# Fitting an antibody to a helix and an aromatic loop

How does an antibody grip a surface that is oily and charged at once? This site, on a phage protein from Bacillaceae, sets a helix of hydrophobic and charged residues beside a loop bearing tryptophan and phenylalanine. Covering the oily parts risks burying polar groups, which then need new hydrogen-bond partners.

Target sequence: MNEIFTDYGIAIHEKDGRYFYTTDSGWFVSRDVTFEITKAEAEKAQLNAQEAYIILMKYERLGKYKF

Starting antibody Fv: VH: QVQLLQSGAELVRPGSSVKISCKASGYTFTDHIMHWVKQRPGQGLEWIGQIIPENGETHYNGNFRDKATLTADKSSSTAYMHLSSLTSEDSAVYFCARQAQLMALFLYWGQGTLVTVSA VL: DIQMTQSPASLSVSVGETVTITCRASENINYFLIWYQQKQGKSPQLLVYAASVLYDGVPSRFSGSGSGTQYSLKINSLQSEDFGSYYCQHPSKGTTTFGAGTKLEIK

Predicted structure:
Amino acid sequence: MNEIFTDYGIAIHEKDGRYFYTTDSGWFVSRDVTFEITKAEAEKAQLNAQEAYIILMKYERLGKYKF
Amino acid sequence: QVQLLQSGAELVRPGSSVKISCKASGYTFTDHIMHWVKQRPGQGLEWIGQIIPENGETHYNGNFRDKATLTADKSSSTAYMHLSSLTSEDSAVYFCARQAQLMALFLYWGQGTLVTVSA
Amino acid sequence: DIQMTQSPASLSVSVGETVTITCRASENINYFLIWYQQKQGKSPQLLVYAASVLYDGVPSRFSGSGSGTQYSLKINSLQSEDFGSYYCQHPSKGTTTFGAGTKLEIK
């Protein structure tokens, strides 16, 4: 995986045209999670922290991530 | 529907202890950190601590380290808070609150448990 | 630890007025600021996250703003159901901090 962005407690990785969002455990006790996002979402998450957190809440609502 | 159902009100004497329960339903109990929050009458919210139900790991506000003990029972999907050496300053409503999985915010709260410490 | 200073502590207002509540952090918290509403005798409810994003079902008369160390919650055209207490929150590694709260009393 190629890390293309890291800021405000998140990281974006790319592999073979697929994009992955990692949330920094700095806000959680010792837990990092990684999930696949769209290219459009990867671009929006890099604009600022608010867009990144909006995307994070979208995936929270979808329930795609488990410990 | 996610629900956090807390045990009922407690009337206790100074120097005693109390154990409050928070039974979770509508989600996988081990997937979310559980928090506890104190609110004295007419006062603000004060964070007590958190527990990771999967492995029992806890972290406390320093003001509560010698007051509160958090535990979790995975088989009953229930979090517990034990308060020891009670004084009138411990009289409060106590909430459990479930953290979101991807963000450190509290989407779901229990209804609160009133603890009254009376001489 | 990051300190959160919330103001005012209380406010008496009439229905239809506009209210602003502020929360100041001791250092840059980069939009990681959450607002809760607590109605009398009830549990707190999530209102705003990421400083400005309204949670589902929150009326549009609520808005959050700010960046860096200064954040605000604004209530336009206050309704009778808006009275209660409001709290900001900033979570840190292994801990969390609430502001002291703002009690909103409706005349």
């Amino acid at each position: 995986m190629n890390e293309i962005f890291t800021d405000y407690g998140i990281a974006i990785h790319e592999k073979d045209g697929r994009y992955f969002y990692t949330t920094d455990s700095g806000w959680f006790v010792s837990r990092d999670v990684t999930f696949e996002i769209t290219k459009a979402e990867a671009e929006k998450a890099q604009l600022n922290a608010q867009e990144a957190y909006i995307i994070l809440m979208k995936y929270e609502r979808l329930g795609k991530y488990k410990f | 529907q996610v629900q956090l159902l807390q045990s009922g009100a407690e009337l206790v004497r100074p120097g005693s202890s109390v154990k409050i329960s928070c039974k979770a339903s509508g989600y996988t109990f081990t997937d979310h950190i559980m928090h506890w929050v104190k609110q004295r009458p007419g006062q603000g919210l004060e964070w007590i601590g958190q527990i990771i139900p999967e492995n029992g790991e806890t972290h406390y506000n320093g003001n509560f380290r010698d007051k509160a003990t958090l535990t979790a029972d995975k088989s009953s999907s229930t979090a517990y808070m034990h308060l020891s050496s009670l004084t009138s300053e411990d009289s409060a409503v106590y909430f459990c609150a479930r953290q979101a999985q991807l963000m450190a915010l509290f989407l779901y709260w229990g209804q609160g448990t009133l603890v009254t410490v009376s001489a | 630890d990051i300190q959160m200073t919330q103001s005012p502590a209380s406010l008496s207002v009439s229905v239809g007025e506009t209210v602003t509540i502020t929360c100041r952090a001791s250092e840059n918290i980069n939009y990681f600021l959450i607002w809760y509403q607590q109605k009398q005798g009830k549990s707190p409810q999530l209102l705003v996250y990421a400083a400005s994003v309204l949670y589902d079902g929150v009326p549009s008369r609520f808005s959050g703003s700010g960046s860096g160390t200064q954040y605000s919650l604004k209530i336009n055209s206050l309704q009778s159901e808006d009275f209660g207490s409001y709290y900001c929150q900033h979570p840190s590694k292994g801990t969390t901090t609430f502001g002291a709260g703002t009690k909103l009393e409706i005349k």

Every structure here, and every verdict on binding, is computed rather than measured. Each round mutates the baseline, the best design so far. Antibody residues are labelled heavy or light, and unlabelled residues belong to the target. Numbering is sequential along each chain.

## Round 1: heavy A100S

Heavy A100, in CDR-H3, rests against E60 on the target helix. With serine here, the antibody is predicted to outperform the starting design, and becomes the baseline.

Serine only grazes E60, but the antibody shifts: heavy Q99 hydrogen-bonds to the F28 backbone, and heavy Q101 to Y65. The benefit probably comes from this repositioning.

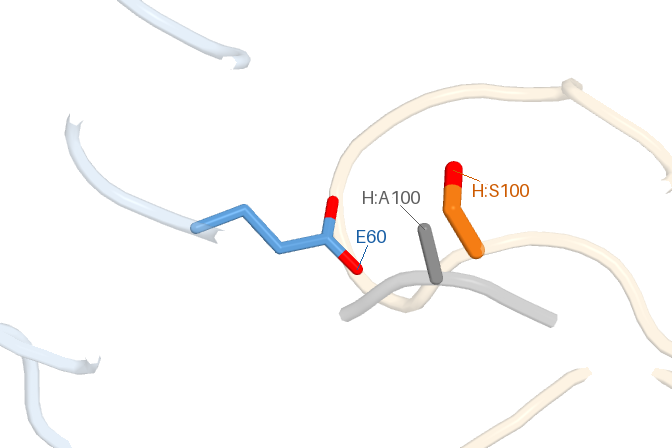
Heavy A100S beside target E60, with the old side chain in gray, the new one in orange and the target in blue. Dashes in these pictures mark polar contacts in a single prediction; the text follows the consensus of the predictions, so the two can differ.

## Round 2: heavy A104K

Heavy A104 just brushes F28 in the aromatic loop. When lysine takes its place, modelled binding drops, and the baseline stands.

The lysine reaches G26, but the pose moves, breaking heavy Q99's bond to F28 and a salt bridge between heavy E54 and R31. In this setting, accommodating the long side chain seems to cost more than it returns.

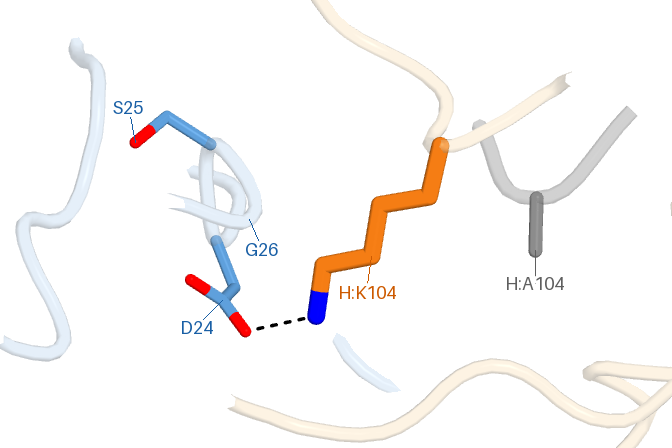
Heavy A104K with target D24, S25 and G26.

## Round 3: light Y31I + light D56S

Light Y31 lies against Q50, while light D56 forms a salt bridge with R61. With these mutations, predicted binding suffers badly.

Isoleucine contacts A49, Q50 and Y53 in a shifted pose, but serine finds no lasting partner. The lost charge pair is a plausible cause, although the two effects cannot be separated here.

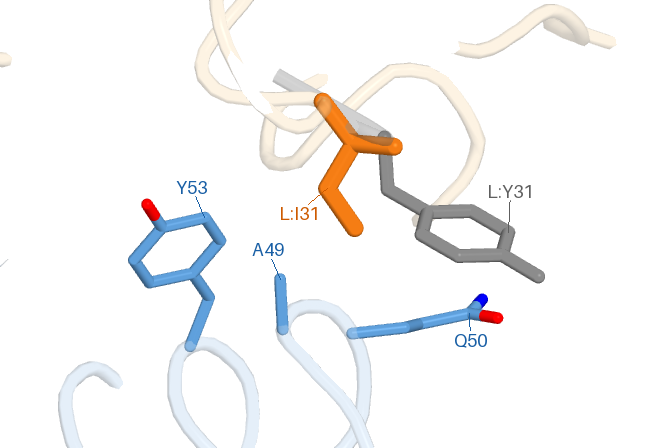
Light Y31I with target A49, Q50 and Y53.

## Round 4: light F32V + light D56R

Light F32 touches both F28 and Y53, and light D56 still pairs with R61. This variant shows a loss in computed affinity.

Valine keeps only Y53, and arginine makes no stable contact, as one might expect of a positive charge placed near R61. Both replacements of light D56 now accompany losses, which suggests that its salt bridge matters.

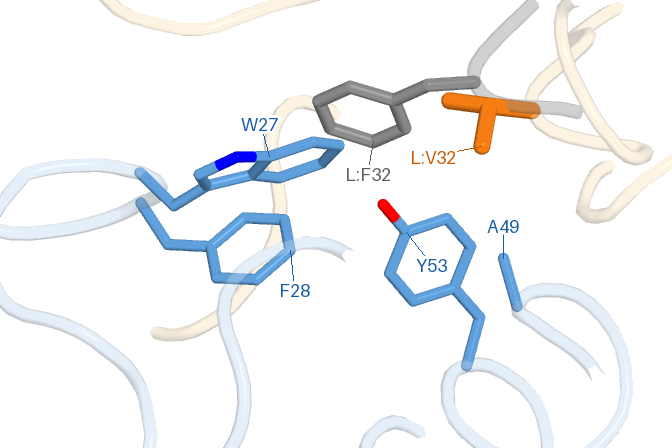
Light F32V with target W27, F28, A49 and Y53.

## Round 5: heavy A104K + light F32P

Both original residues meet F28: heavy A104 faintly, light F32 while also touching Y53. The double mutant is predicted to outperform the baseline, and both mutations carry forward.

The antibody resettles, with lysine along D24, S25 and W27 and proline against Y8 and Y53. Heavy H35 now meets W27, while heavy W47 and heavy H59 meet F28. The same lysine hurt on its own in round 2, so the proline changes the picture, perhaps because removing a bulky ring lets the aromatic loop settle between the chains. Proline alone is untested.

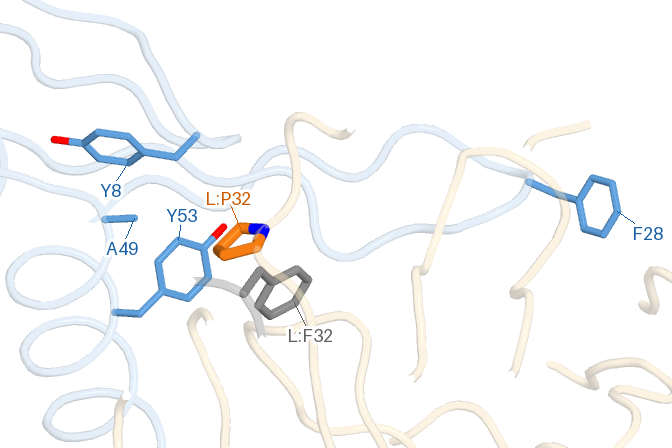
Light F32P with target Y8, F28, A49 and Y53.

## Round 6: heavy L102I + heavy L107P

Heavy L102 fills a largely hydrophobic pocket formed by V33, F35, L56, Y59, E60 and Y65, and heavy L107 leans on E60. With both replaced, binding drops in the model.

Isoleucine picks up S25 and F67 but gives up F35 and Y59, and proline has no steady contact. Branching nearer the backbone may fit the pocket less well, or proline may strain CDR-H3.

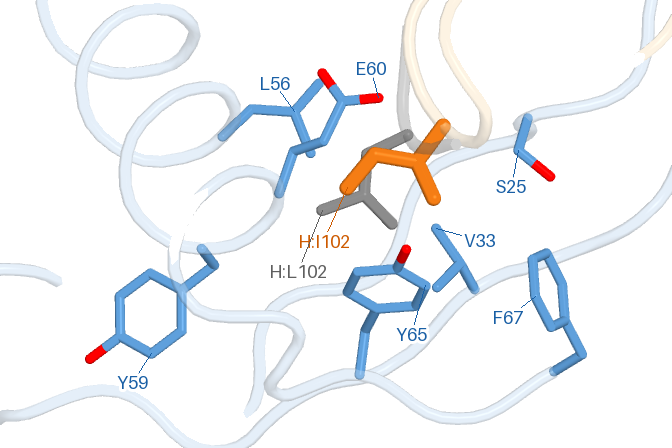
Heavy L102I with target S25, V33, L56, Y59, E60, Y65 and F67.

## Round 7: heavy M103K + light G94H

Heavy M103 lies across Y53, L56, M57 and E60, while light G94 bonds backbone to backbone with W27. Here, predicted binding suffers severely.

Lysine retains the methionine's neighbours except E60, but brings a charge to an oily patch. Histidine loses the W27 bond and only skims G26 and F28, and the shifted heavy chain sheds contacts with the aromatic loop. Either mutation could be responsible.

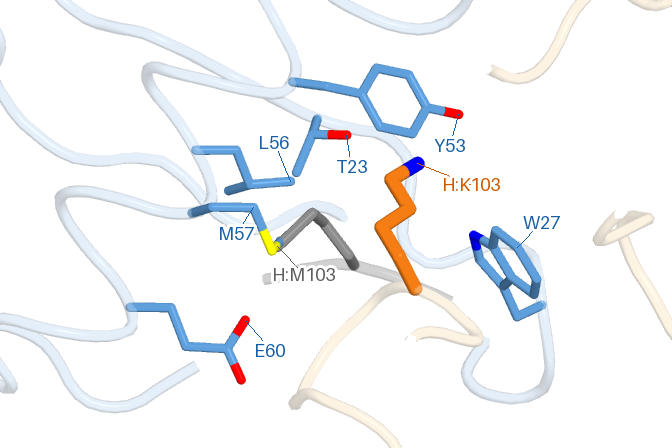
Heavy M103K with target T23, W27, Y53, L56, M57 and E60.

## Round 8: light G94Q

This time light G94, the backbone partner of W27, changes alone. The variant shows a loss in predicted affinity.

Glutamine merely brushes V29. Its backbone no longer bonds to W27, nor does that of neighbouring light T95, and a new salt bridge from light K93 to D24 does not compensate. Glycine's small size or flexibility probably lets CDR-L3 approach closely enough for these bonds.

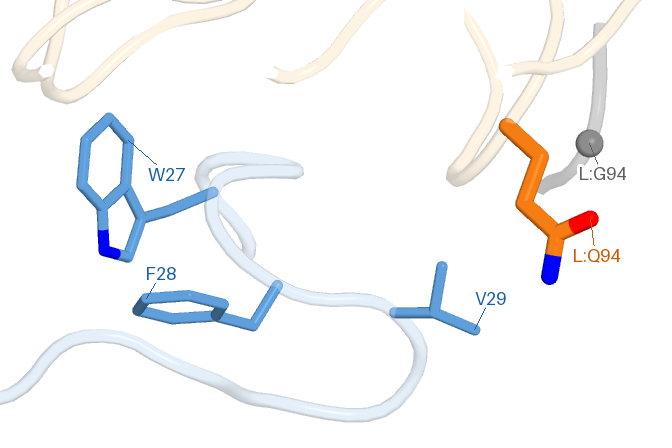
Light G94Q with target W27, F28 and V29.

## Round 9: heavy K104R + light Y55Q

Heavy K104 runs along D24, S25 and W27, and light Y55 covers M57. The mutant is expected to perform much like the baseline, which stays in place.

Arginine keeps S25 and W27 and hydrogen-bonds to the backbones of D24 and G26. Glutamine trades M57 for a hydrogen bond to R61, while heavy Q101 loses its bond to the Y65 backbone. The exchanges appear to cancel.

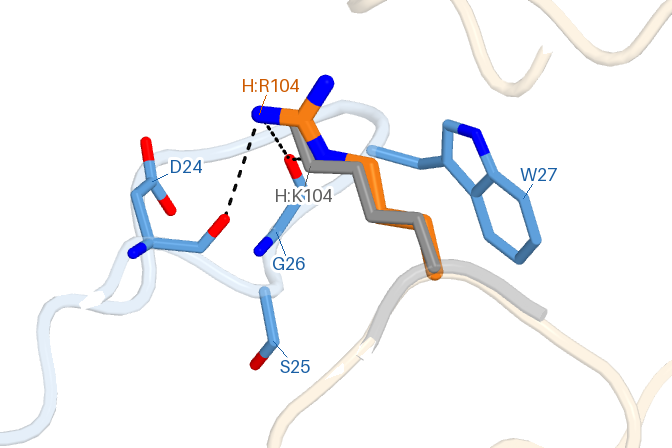
Heavy K104R with target D24, S25, G26 and W27.

## Round 10: heavy Q101D + light P32N

Heavy Q101 is a hydrogen-bonding hub: its backbone engages S25, R31 and E60, and its side chain the Y65 backbone. Light P32 touches Y8 and Y53. With both mutated, modelled binding drops steeply.

Aspartate loses the S25 and R31 bonds and sits near the like-charged E60. Asparagine keeps only Y53, and the pose shifts at the expense of W27 and F28 contacts. Charge repulsion likely contributes, and losing the proline may too.

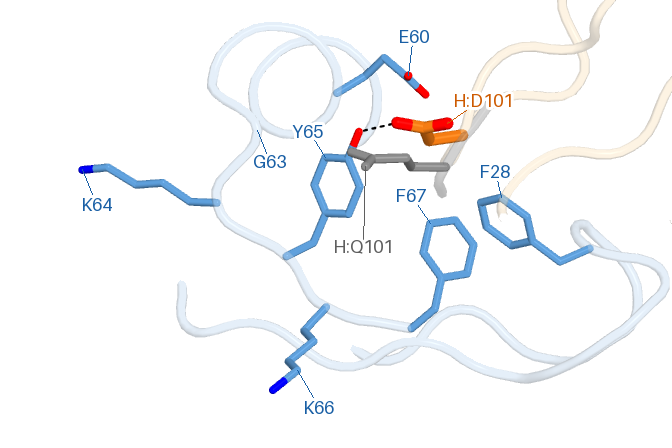
Heavy Q101D with target F28, E60 and G63 through F67.

## Round 11: light Y31L + light Y55F

These two tyrosines rest on the helix, light Y31 at Y53 and light Y55 at M57. Predicted binding suffers when they are replaced.

Phenylalanine preserves the M57 contact, whereas leucine loses touch with the target. That points tentatively to the leucine, though heavy-chain hydrogen bonds to E60 and Y65 also disappear.

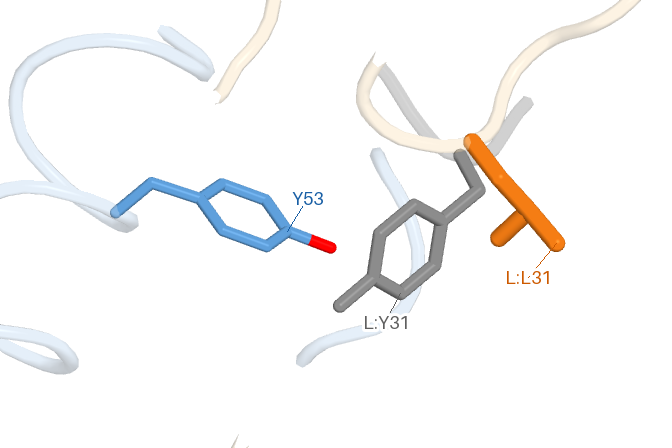
Light Y31L with target Y53.

## Round 12: heavy F106Y + light Y31I

Heavy F106 presses against W27, and light Y31 against Y53. This variant shows essentially no change in computed affinity and is not kept.

The new tyrosine lets go of W27, and isoleucine only grazes Y8, G9 and Y53. The contacts do not explain why this is tolerated. Still, the result hints that light D56S was the costlier mutation in round 3, albeit on a different baseline.

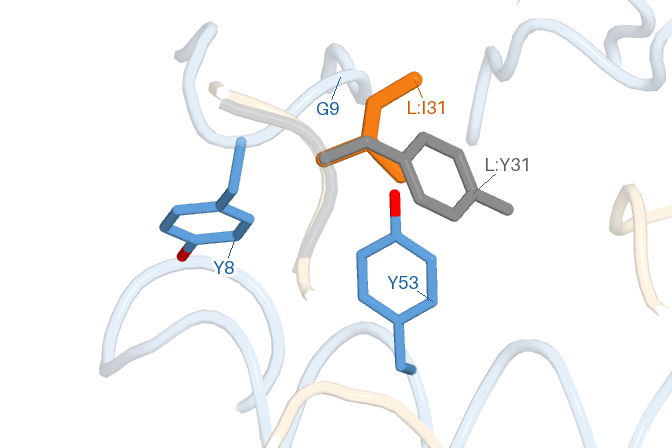
Light Y31I with target Y8, G9 and Y53.

## Round 13: heavy H32Y + heavy I33P

In CDR-H1, heavy H32 has no lasting target contact, while heavy I33 touches the terminal F67. The mutant is predicted to outperform the baseline and replaces it.

Proline keeps F67, and tyrosine lightly touches E60, G63 and F67. Elsewhere, heavy E54 gains a salt bridge with K66, and heavy Q101 settles against G63. Together the mutations may shape CDR-H1 to suit the target's tail, but neither can be credited alone.

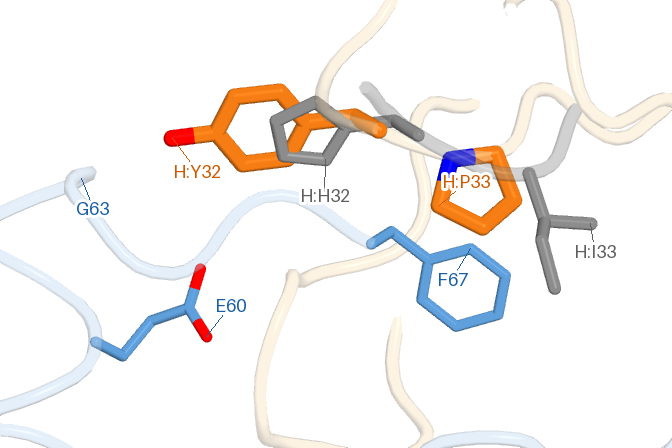
Heavy H32Y + heavy I33P with target E60, G63 and F67.

## Round 14: heavy Q101M + light S92G

The side chain of heavy Q101 now bonds to the backbones of both G63 and Y65, while light S92 hardly reaches W27. With this pair, binding drops sharply in the model.

Methionine still lies against Y65 but has no amide to make those bonds, and several heavy-chain contacts with F67 vanish. Glycine grazes W27 as serine did, so the missing amide is the likelier cause.

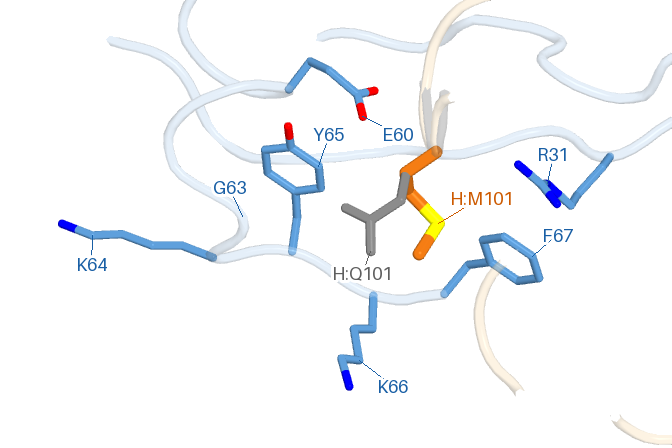
Heavy Q101M with target R31, E60 and G63 through F67.

## Round 15: heavy K104N + light P32M

Heavy K104 lies along S25 and W27, and light P32 sits against Y53. On changing both, predicted binding suffers greatly.

Asparagine contacts only G26, and methionine scarcely meets Y53. Contacts around the aromatic loop rearrange, with W27 leaving heavy H35 for heavy P33 and heavy I52. The substitutions seem to disturb the fit established in round 5.

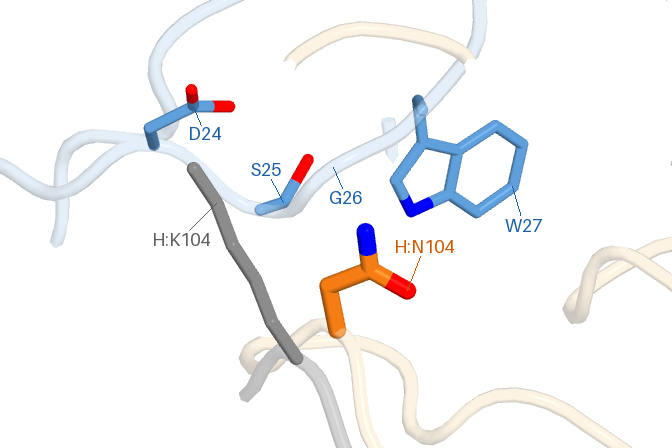
Heavy K104N with target D24, S25, G26 and W27.

## Round 16: heavy D31N

Heavy D31 touches K66 and shares a backbone hydrogen bond with F67. The variant shows about the same predicted affinity, so the baseline stays.

Asparagine preserves both interactions. Despite the nearby lysine, negative charge appears dispensable here, which makes sense for contacts based on shape and backbone.

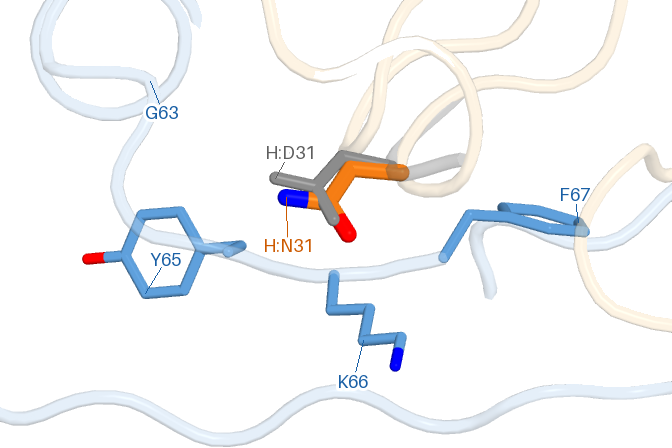
Heavy D31N with target G63, Y65, K66 and F67.

## Round 17: heavy K104H + light G94H

Both positions hold the aromatic loop, heavy K104 against S25 and W27 and light G94 through its backbone bond to W27. The mutant is predicted to underperform the baseline by a wide margin.

Heavy H104 bonds to the D24 backbone and light H94 brushes F28, but neither holds W27. The pose shifts, and CDR-H1 loses contacts with K66 and F67. Given round 8, replacing the glycine probably explains part of the loss.

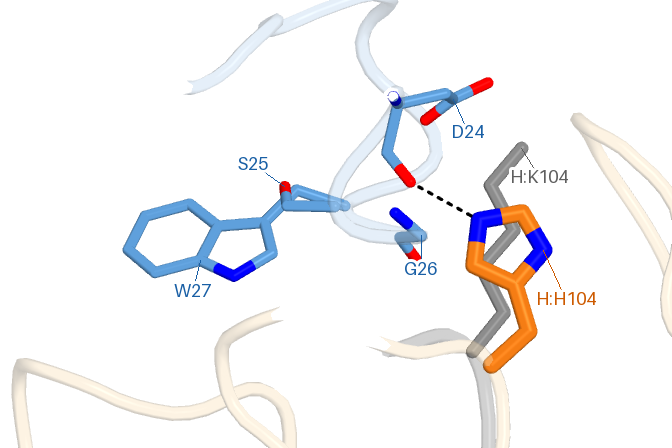
Heavy K104H with target D24, S25, G26 and W27.

## Round 18: heavy I52V + light A50L

Heavy I52 touches F67. Light A50 sits against Y53, with its backbone bonded to target Q50. With these mutations, modelled binding drops a long way.

Valine keeps F67. Leucine contacts A49 and Y53 but loses the Q50 bond, and light P32 parts from Y53. The larger side chain may crowd a close-fitting stretch of the helix, though valine could also contribute.

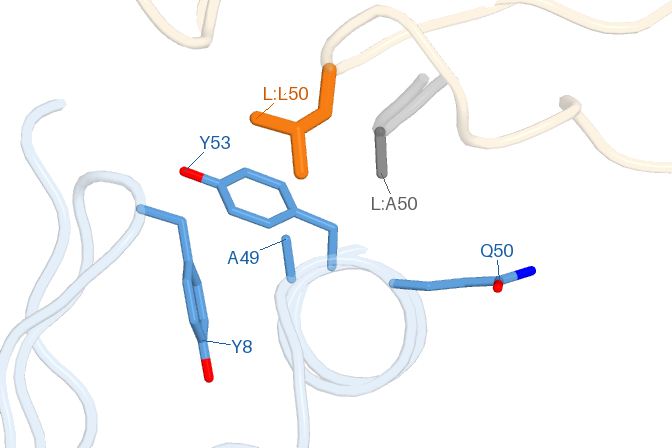
Light A50L with target Y8, A49, Q50 and Y53.

## The best design

The best design comes from round 13 and carries heavy H32Y + heavy I33P + heavy A100S + heavy A104K + light F32P. It is predicted to bind far better than the start, and its interface is modelled with confidence.

Final sequence: VH: QVQLLQSGAELVRPGSSVKISCKASGYTFTDYPMHWVKQRPGQGLEWIGQIIPENGETHYNGNFRDKATLTADKSSSTAYMHLSSLTSEDSAVYFCARQSQLMKLFLYWGQGTLVTVSA VL: DIQMTQSPASLSVSVGETVTITCRASENINYPLIWYQQKQGKSPQLLVYAASVLYDGVPSRFSGSGSGTQYSLKINSLQSEDFGSYYCQHPSKGTTTFGAGTKLEIK

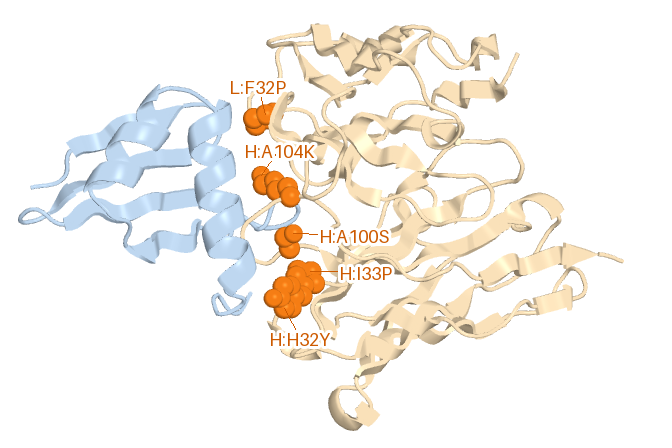
The whole final complex, with the target in pale blue, the antibody in pale orange and the side chains that differ from the start as orange spheres.

## What this target wants

At the centre, the predictions favor a CDR-H3 that combines hydrogen bonding with hydrophobic fit. Heavy Q101 offers a neutral amide to the G63 and Y65 backbones, heavy L102 fills the pocket lined by F35 and Y59, and heavy M103 covers L56 and M57.

Around W27 and F28, they favor aromatic neighbours such as heavy H35, heavy W47 and heavy H59, with glycine at light 94 for close backbone pairing. A long, positive side chain suits heavy 104 when proline occupies light 32. Along the helix, the favored designs keep light A50 small and light D56 acidic, opposite R61. At the tail, heavy Y32 and heavy P33 are favored as a pair, while heavy 31 accepts aspartate or asparagine.

Most mutations come in pairs, so the cautions are largely inferences. The clearest is against enlarging light G94. The predictions also discourage negative charge beside E60, charge on the helix's oily patch, extra bulk at light 50, and giving up the heavy Q101 amide or the R61 salt bridge.